The target is a bacterial transcriptional regulator of the GntR family.

Target sequence: MINFDEEIPIYLQIMDFIKKEVVKGKLKGGDKLPSVRELAEMLKVNPNTVQKAYQELEREGITYTLRGIGSFVTQDGKKIEELKKKMAEDVLERFCKDMRDLGFSDEDIIALLQGYLKEVK

Starting minibinder sequence: GRAAMEADLRRRLERVFREAKAAGAEPLDIHRASQRESRAVARAHGLTESDVAEAFVRIMRELIAEYPDMFPPGAWQ

All structures and binding changes described here are predictions from a computational model, not experimental observations.

## Step 1: E49Q

The binder's Glu49, in helix 3, only grazes the target's Gln75. What happens when E49Q removes its charge?

The predicted effect is strongly negative, so the starting sequence remains the working design. The binder adopts a different pose, with Gln49 against the target's Gly30. The faint original contact does not explain so large a shift.

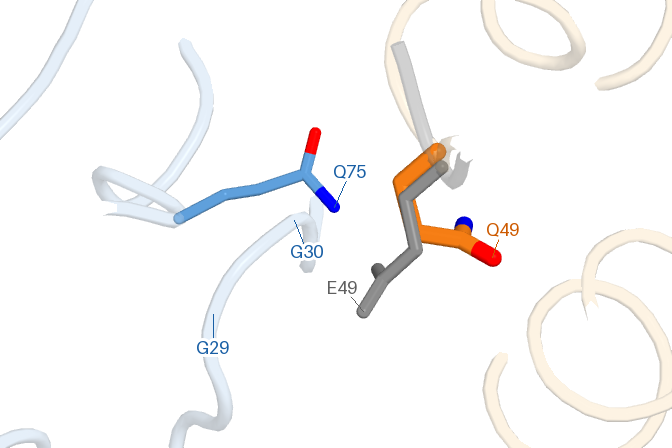
E49Q near the target's Gly29, Gly30 and Gln75, with the old binder laid onto the new pose, the old side chain gray, the new one orange and target residues blue. In every panel, a dashed line is a polar contact in that particular model; the description keeps to bonds found in a majority of the models.

## Step 2: P68S

Pro68 lies in a binder loop and has no lasting contact with the target. Does P68S make a difference?

It is predicted to weaken binding greatly, and the model cannot place the variant reliably. Proline restricts the backbone, so serine may loosen a loop that needs to hold its shape.

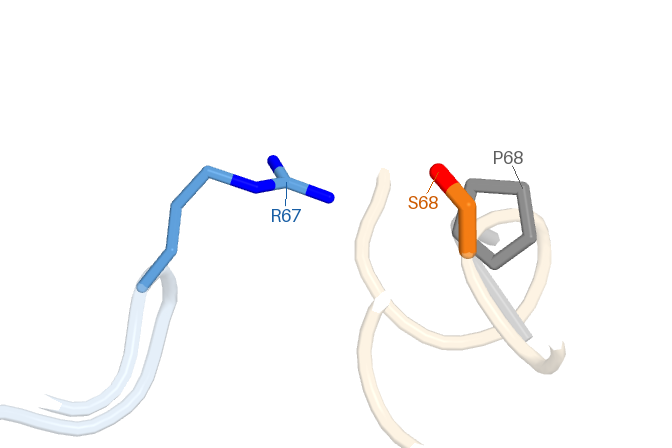
P68S near the target's Arg67, with the variant laid onto the earlier pose.

## Step 3: P68Q

How does the same loop proline, with no steady target partner, respond to the longer polar side chain of P68Q?

This variant comes out far behind in the prediction, again without a dependable pose. Two different replacements with the same result suggest that losing proline is what matters.

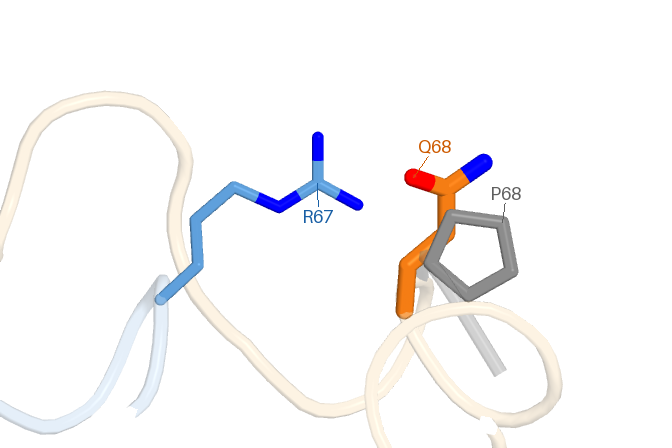
P68Q shown with the target's Arg67.

## Step 4: A53R

Ala53, in the binder's helix 3, rests against the target's Asp76. What does A53R do by putting a positive charge there?

It is predicted to diminish binding. Arg53 keeps the contact and adds a salt bridge to the target's Asp76, so the contacts alone do not explain the loss. Fitting and immobilizing a long side chain may cost more than the charge pair returns.

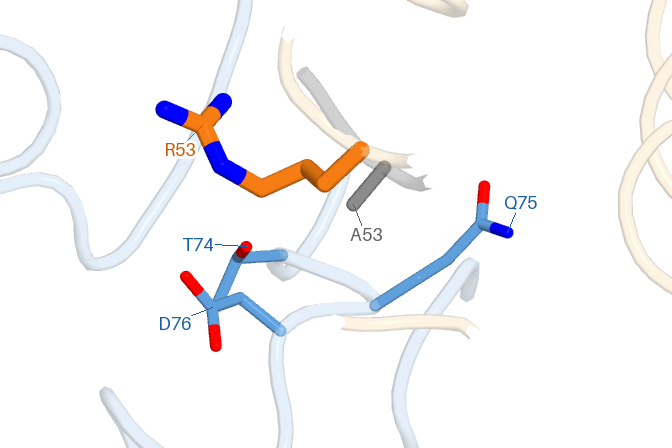
A53R beside the target's Thr74, Gln75 and Asp76.

## Step 5: L28F and Q35M

In the binder's helix 2, Leu28 lies against the target's Lys32 and Phe72, while Gln35 hydrogen-bonds to the target's Gln75 and Gly30 backbone. How do L28F and Q35M fare together?

The pair is predicted to weaken binding sharply, and no reliable arrangement emerges. The larger ring may crowd its neighbors, and methionine cannot reproduce glutamine's hydrogen bonds, but neither mutation can be singled out.

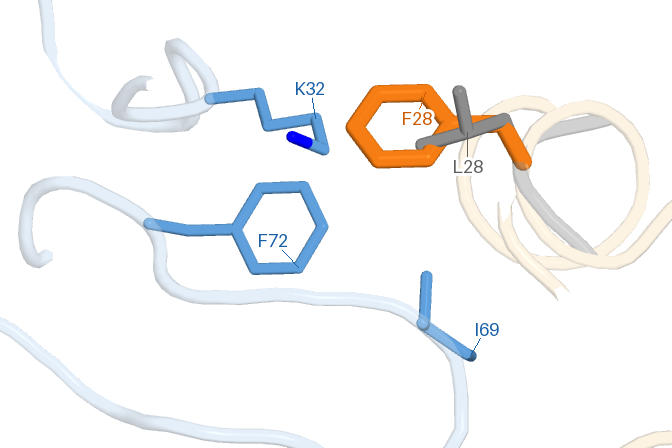
L28F near the target's Lys32, Ile69 and Phe72, with the variant laid onto the earlier pose.

## Step 6: E49Q and V57P

Along the binder's helix 3, Glu49 brushes the target's Gln75 and Val57 meets the target's Tyr64. What follows from combining E49Q with V57P?

The predicted effect is strongly negative, and the binder's placement becomes uncertain. Proline probably disturbs the helix, although E49Q alone already produces a large loss on this sequence.

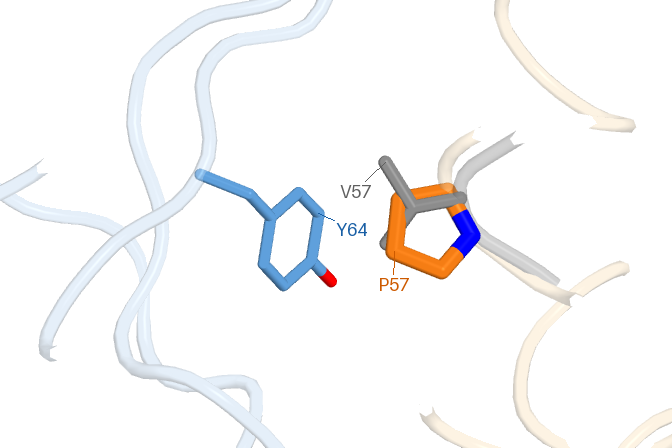
V57P by the target's Tyr64, with the variant laid onto the earlier pose.

## Step 7: R61K and W76D

The binder's Arg61, in helix 3, forms a salt bridge with the target's Glu58 and a hydrogen bond to its Thr65 backbone. Trp76, in a binder loop, covers the target's Ser35, Gly68, Ile69 and Gly70. What do R61K and W76D change?

Predicted binding stays about level, and neither is kept. Lys61 retains the salt bridge but loses the hydrogen bond. Asp76 touches the target's Ser35, Ile69 and Gly70, pairs with its Lys32 and hydrogen-bonds to its Gly70 backbone. Gains and losses may cancel.

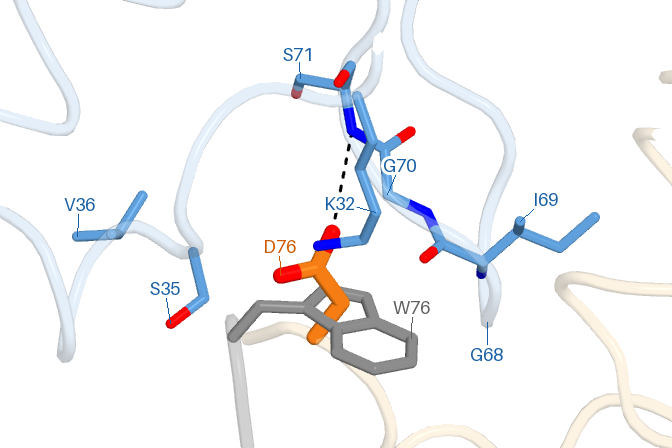
W76D among the target's Lys32, Ser35, Val36 and Gly68 through Ser71.

## Step 8: R61W

The binder's Arg61 still links to the target's Glu58 and Thr65 backbone. What if R61W substitutes an uncharged aromatic ring?

The predicted effect is roughly neutral, so arginine stays. Trp61 hydrogen-bonds to the same backbone but has no salt bridge. Together with the lysine variant, this suggests that neither interaction is indispensable by itself.

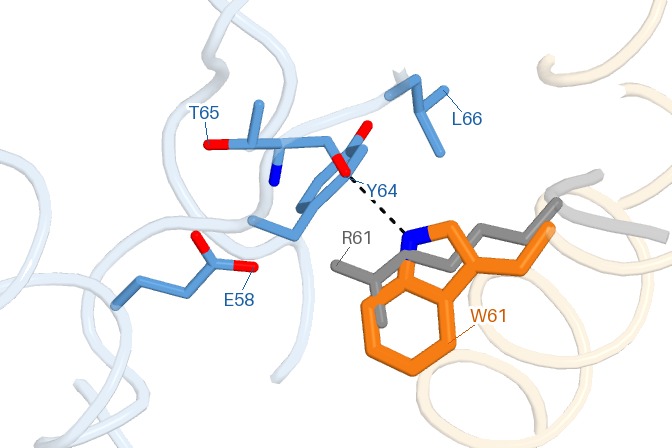
R61W with the target's Glu58, Tyr64, Thr65 and Leu66.

## Step 9: V57S and P72V

The binder's Val57 leans from helix 3 onto the target's Tyr64, and the binder's loop residue Pro72 skims the target's Gly68. Where do V57S and P72V leave the design?

It comes out far behind in the prediction, with no trustworthy pose. Serine may give up useful nonpolar contact with the tyrosine ring, though the loop mutation could also contribute.

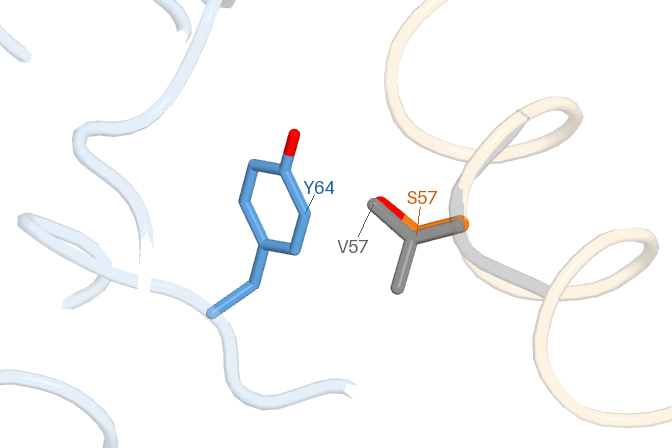
V57S by the target's Tyr64, with the variant laid onto the earlier pose.

## Step 10: P27V

Pro27, in the binder's helix 2, sits against the target's Ile69. How does P27V, an exchange between small nonpolar residues, turn out?

It is predicted to diminish binding severely, and the model settles on no convincing complex. Valine could also offer a nonpolar contact, so proline's ring shape or backbone restraint probably matters here.

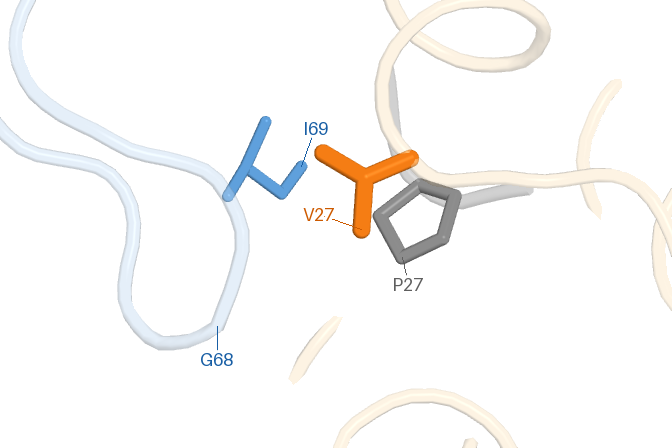
P27V near the target's Gly68 and Ile69, with the variant laid onto the earlier pose.

## Step 11: A65D

Ala65, in the binder's helix 3, has no consistent contact with the target. What does a negative charge from A65D do?

The mutation is predicted to strengthen binding and enters the working design. Asp65 forms a salt bridge with the target's Arg67. The likely benefit is an added charge pair at a position with no existing contact to sacrifice.

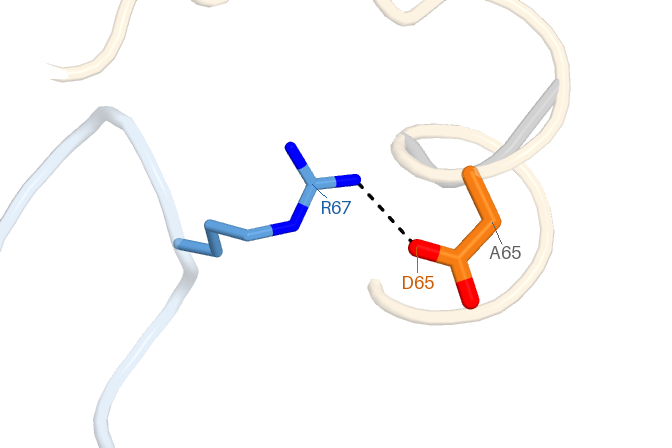
A65D with the target's Arg67.

## Step 12: L28D and E49Q

The binder's Leu28, in helix 2, contacts the target's Lys32 and Phe72, while Glu49 in helix 3 just reaches the target's Gln75. With A65D in place, what comes of L28D and E49Q?

The pair comes out ahead in the prediction, and both are carried forward. Asp28 trades leucine's packing for a salt bridge with the target's Lys32, while Gln49 still only grazes its partner. The binder's Ser50 gains hydrogen bonds to the target's backbone at Gly77 and Lys78 but stops pressing against its Asp76. The binder's Asp51 loses a salt bridge to the target's Lys78.

The new charge pair is a plausible source of the gain, but L28D is never tested alone. The contrast with step 1 suggests that the effect of E49Q depends on the surrounding sequence.

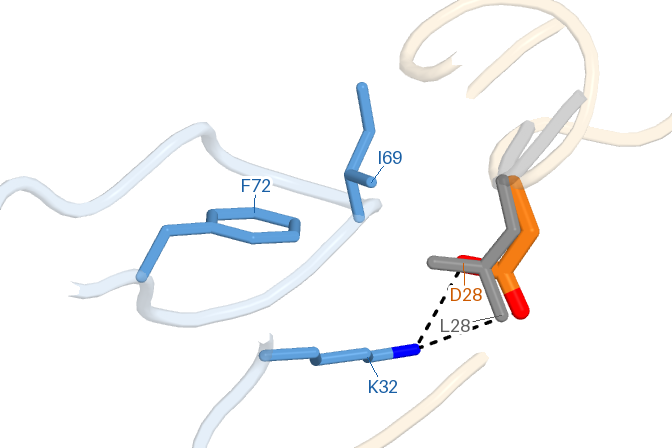
L28D with the target's Lys32, Ile69 and Phe72.

## Step 13: F56M

Phe56, in the binder's helix 3, lies against the target's Tyr64. Does it matter if F56M replaces the ring with a flexible chain?

Predicted binding is essentially unchanged, and the mutation is not kept. Met56 meets the same tyrosine, suggesting that nonpolar bulk suffices. Elsewhere, the binder's Ser50 regains packing with the target's Asp76, and the binder's His31 loses touch with the target's Ile69.

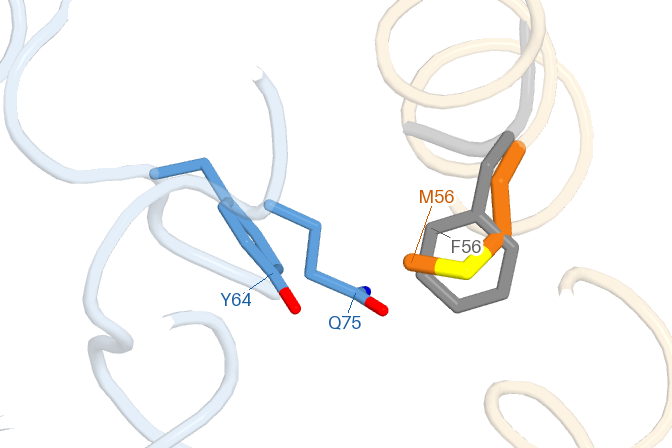
F56M near the target's Tyr64 and Gln75.

## Step 14: Q35V

In the working design, Gln35 of helix 2 hydrogen-bonds to the target's Gly30 backbone. What happens when Q35V makes it short and nonpolar?

The mutation is predicted to boost binding and is kept. Val35 gives up the bond and nestles against the target's Gln75, which gains a hydrogen bond from the binder's Ser38. The binder's Asp28 and His31 gain packing against the target's Lys32 and Gly30, respectively, although His31 leaves the target's Ile69. A shorter side chain may let helix 2 sit more snugly.

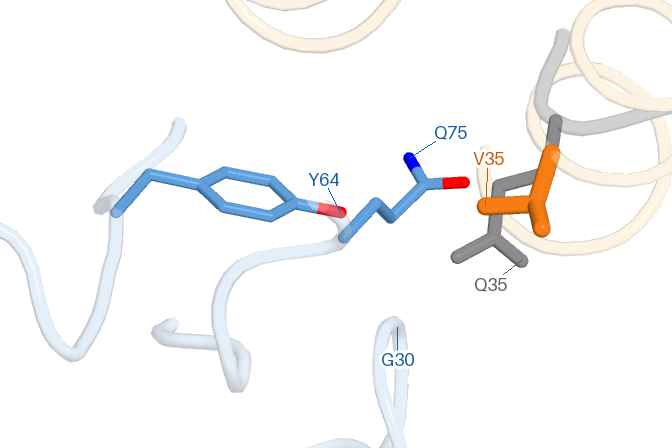
Q35V with the target's Gly30, Tyr64 and Gln75.

## Step 15: W76V

The binder's loop residue Trp76 now spreads across the target's Arg67, Gly68, Ile69 and Gly70. How does shrinking it with W76V affect the design?

The two versions are about even in the prediction, and tryptophan stays. Val76 reaches only the target's Gly68, so the broad contact of the ring may contribute less than its size suggests.

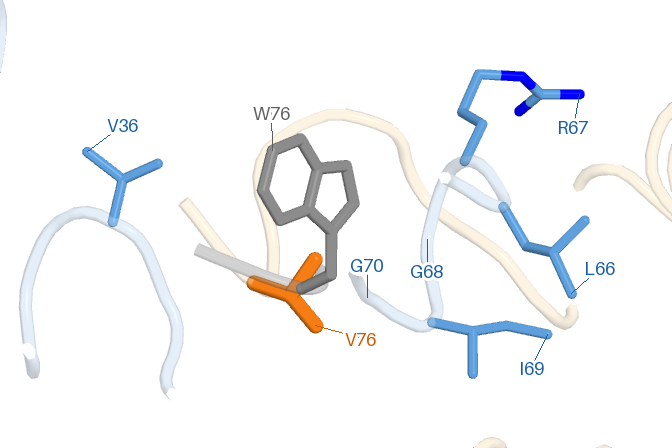
W76V near the target's Val36 and Leu66 through Gly70.

## Step 16: I64A

Ile64, in the binder's helix 3, fits against the target's Leu66 and Ile69. What does trimming it with I64A do?

The predicted effect is negative, so isoleucine is retained. Ala64 loses both contacts and merely brushes the target's Arg67. Alanine is probably too short to cover this hydrophobic patch.

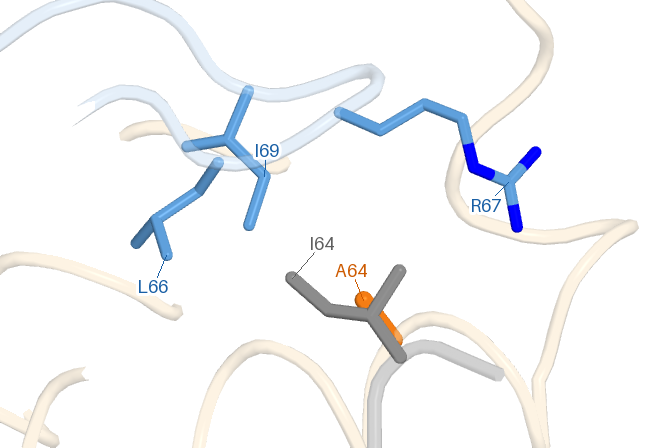
I64A with the target's Leu66, Arg67 and Ile69.

## Step 17: R39L

Arg39, in the binder's helix 2, donates a hydrogen bond to the target's Gly29 backbone. How does the nonpolar replacement R39L fare?

It comes out far behind in the prediction and is dropped. The pose changes, putting Leu39 against the target's Leu112, Gly115 and Tyr116. Removing a polar anchor while exposing a hydrophobic side chain may favor this other surface.

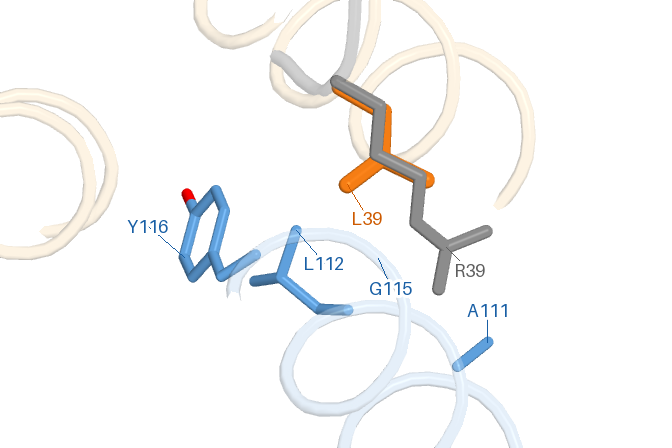
R39L near the target's Ala111, Leu112, Gly115 and Tyr116, with the old binder laid onto the new pose.

## Step 18: P72L

Pro72, in a binder loop, makes only glancing contact with the target's Gly68. What is the effect of P72L?

Predicted binding hardly moves, and the working design is unchanged. Leu72 has no persistent target contact. This proline appears less important to the binder's shape than Pro68.

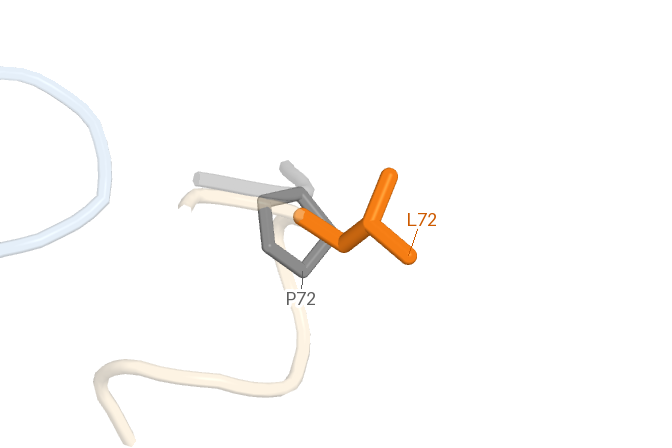
P72L, with no target residue close enough to be drawn.

## The resulting design

The best design overall is the one from step 14, carrying L28D, Q35V, E49Q and A65D. It comes out far ahead of the start in the prediction, and its interface is modelled with confidence.

Final sequence: GRAAMEADLRRRLERVFREAKAAGAEPDDIHRASVRESRAVARAHGLTQSDVAEAFVRIMRELIDEYPDMFPPGAWQ

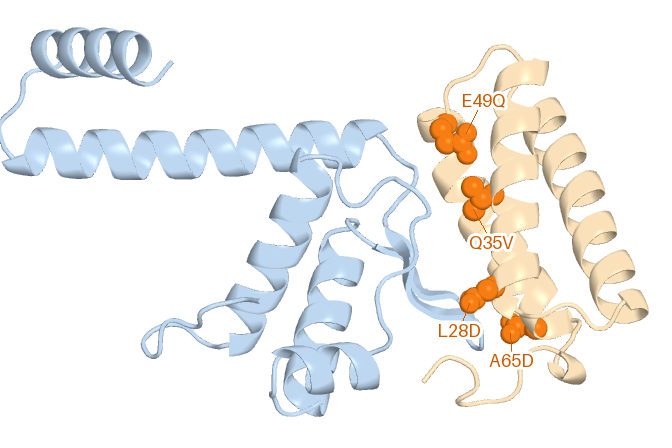
The whole final complex, with the target pale blue, the binder pale orange and side chains that differ from the start as orange spheres.

## What the target wants from a binder

The predictions favor nonpolar cover for the target's Tyr64, Leu66 and Ile69, supplied by the binder's Pro27, Phe56, Val57, Met60, Ile64 and Phe71. Position 64 does better with isoleucine than alanine, while position 56 accepts methionine. Beside this patch, the binder's His31 hydrogen-bonds to the target's Tyr64 and touches its Gly30 and Phe72. The roles of binder positions 31, 60 and 71 rest on modelled contacts alone.

Around that center, the predictions favor short acidic side chains at binder positions 28 and 65, facing the target's Lys32 and Arg67. They also favor a compact valine at position 35 against the target's Gln75, which hydrogen-bonds with the binder's Ser38 and Gln49 in the final model. The binder's Arg39 and Ser50 add hydrogen bonds to the target's backbone. Binder positions 61, 72 and 76 appear more tolerant of change.

The predictions argue against replacing the binder's Pro27 or Pro68, putting leucine at position 39, or enlarging Ala53 to arginine, even though that adds a salt bridge. Proline and serine at position 57 also look risky, although each is tested only alongside another mutation.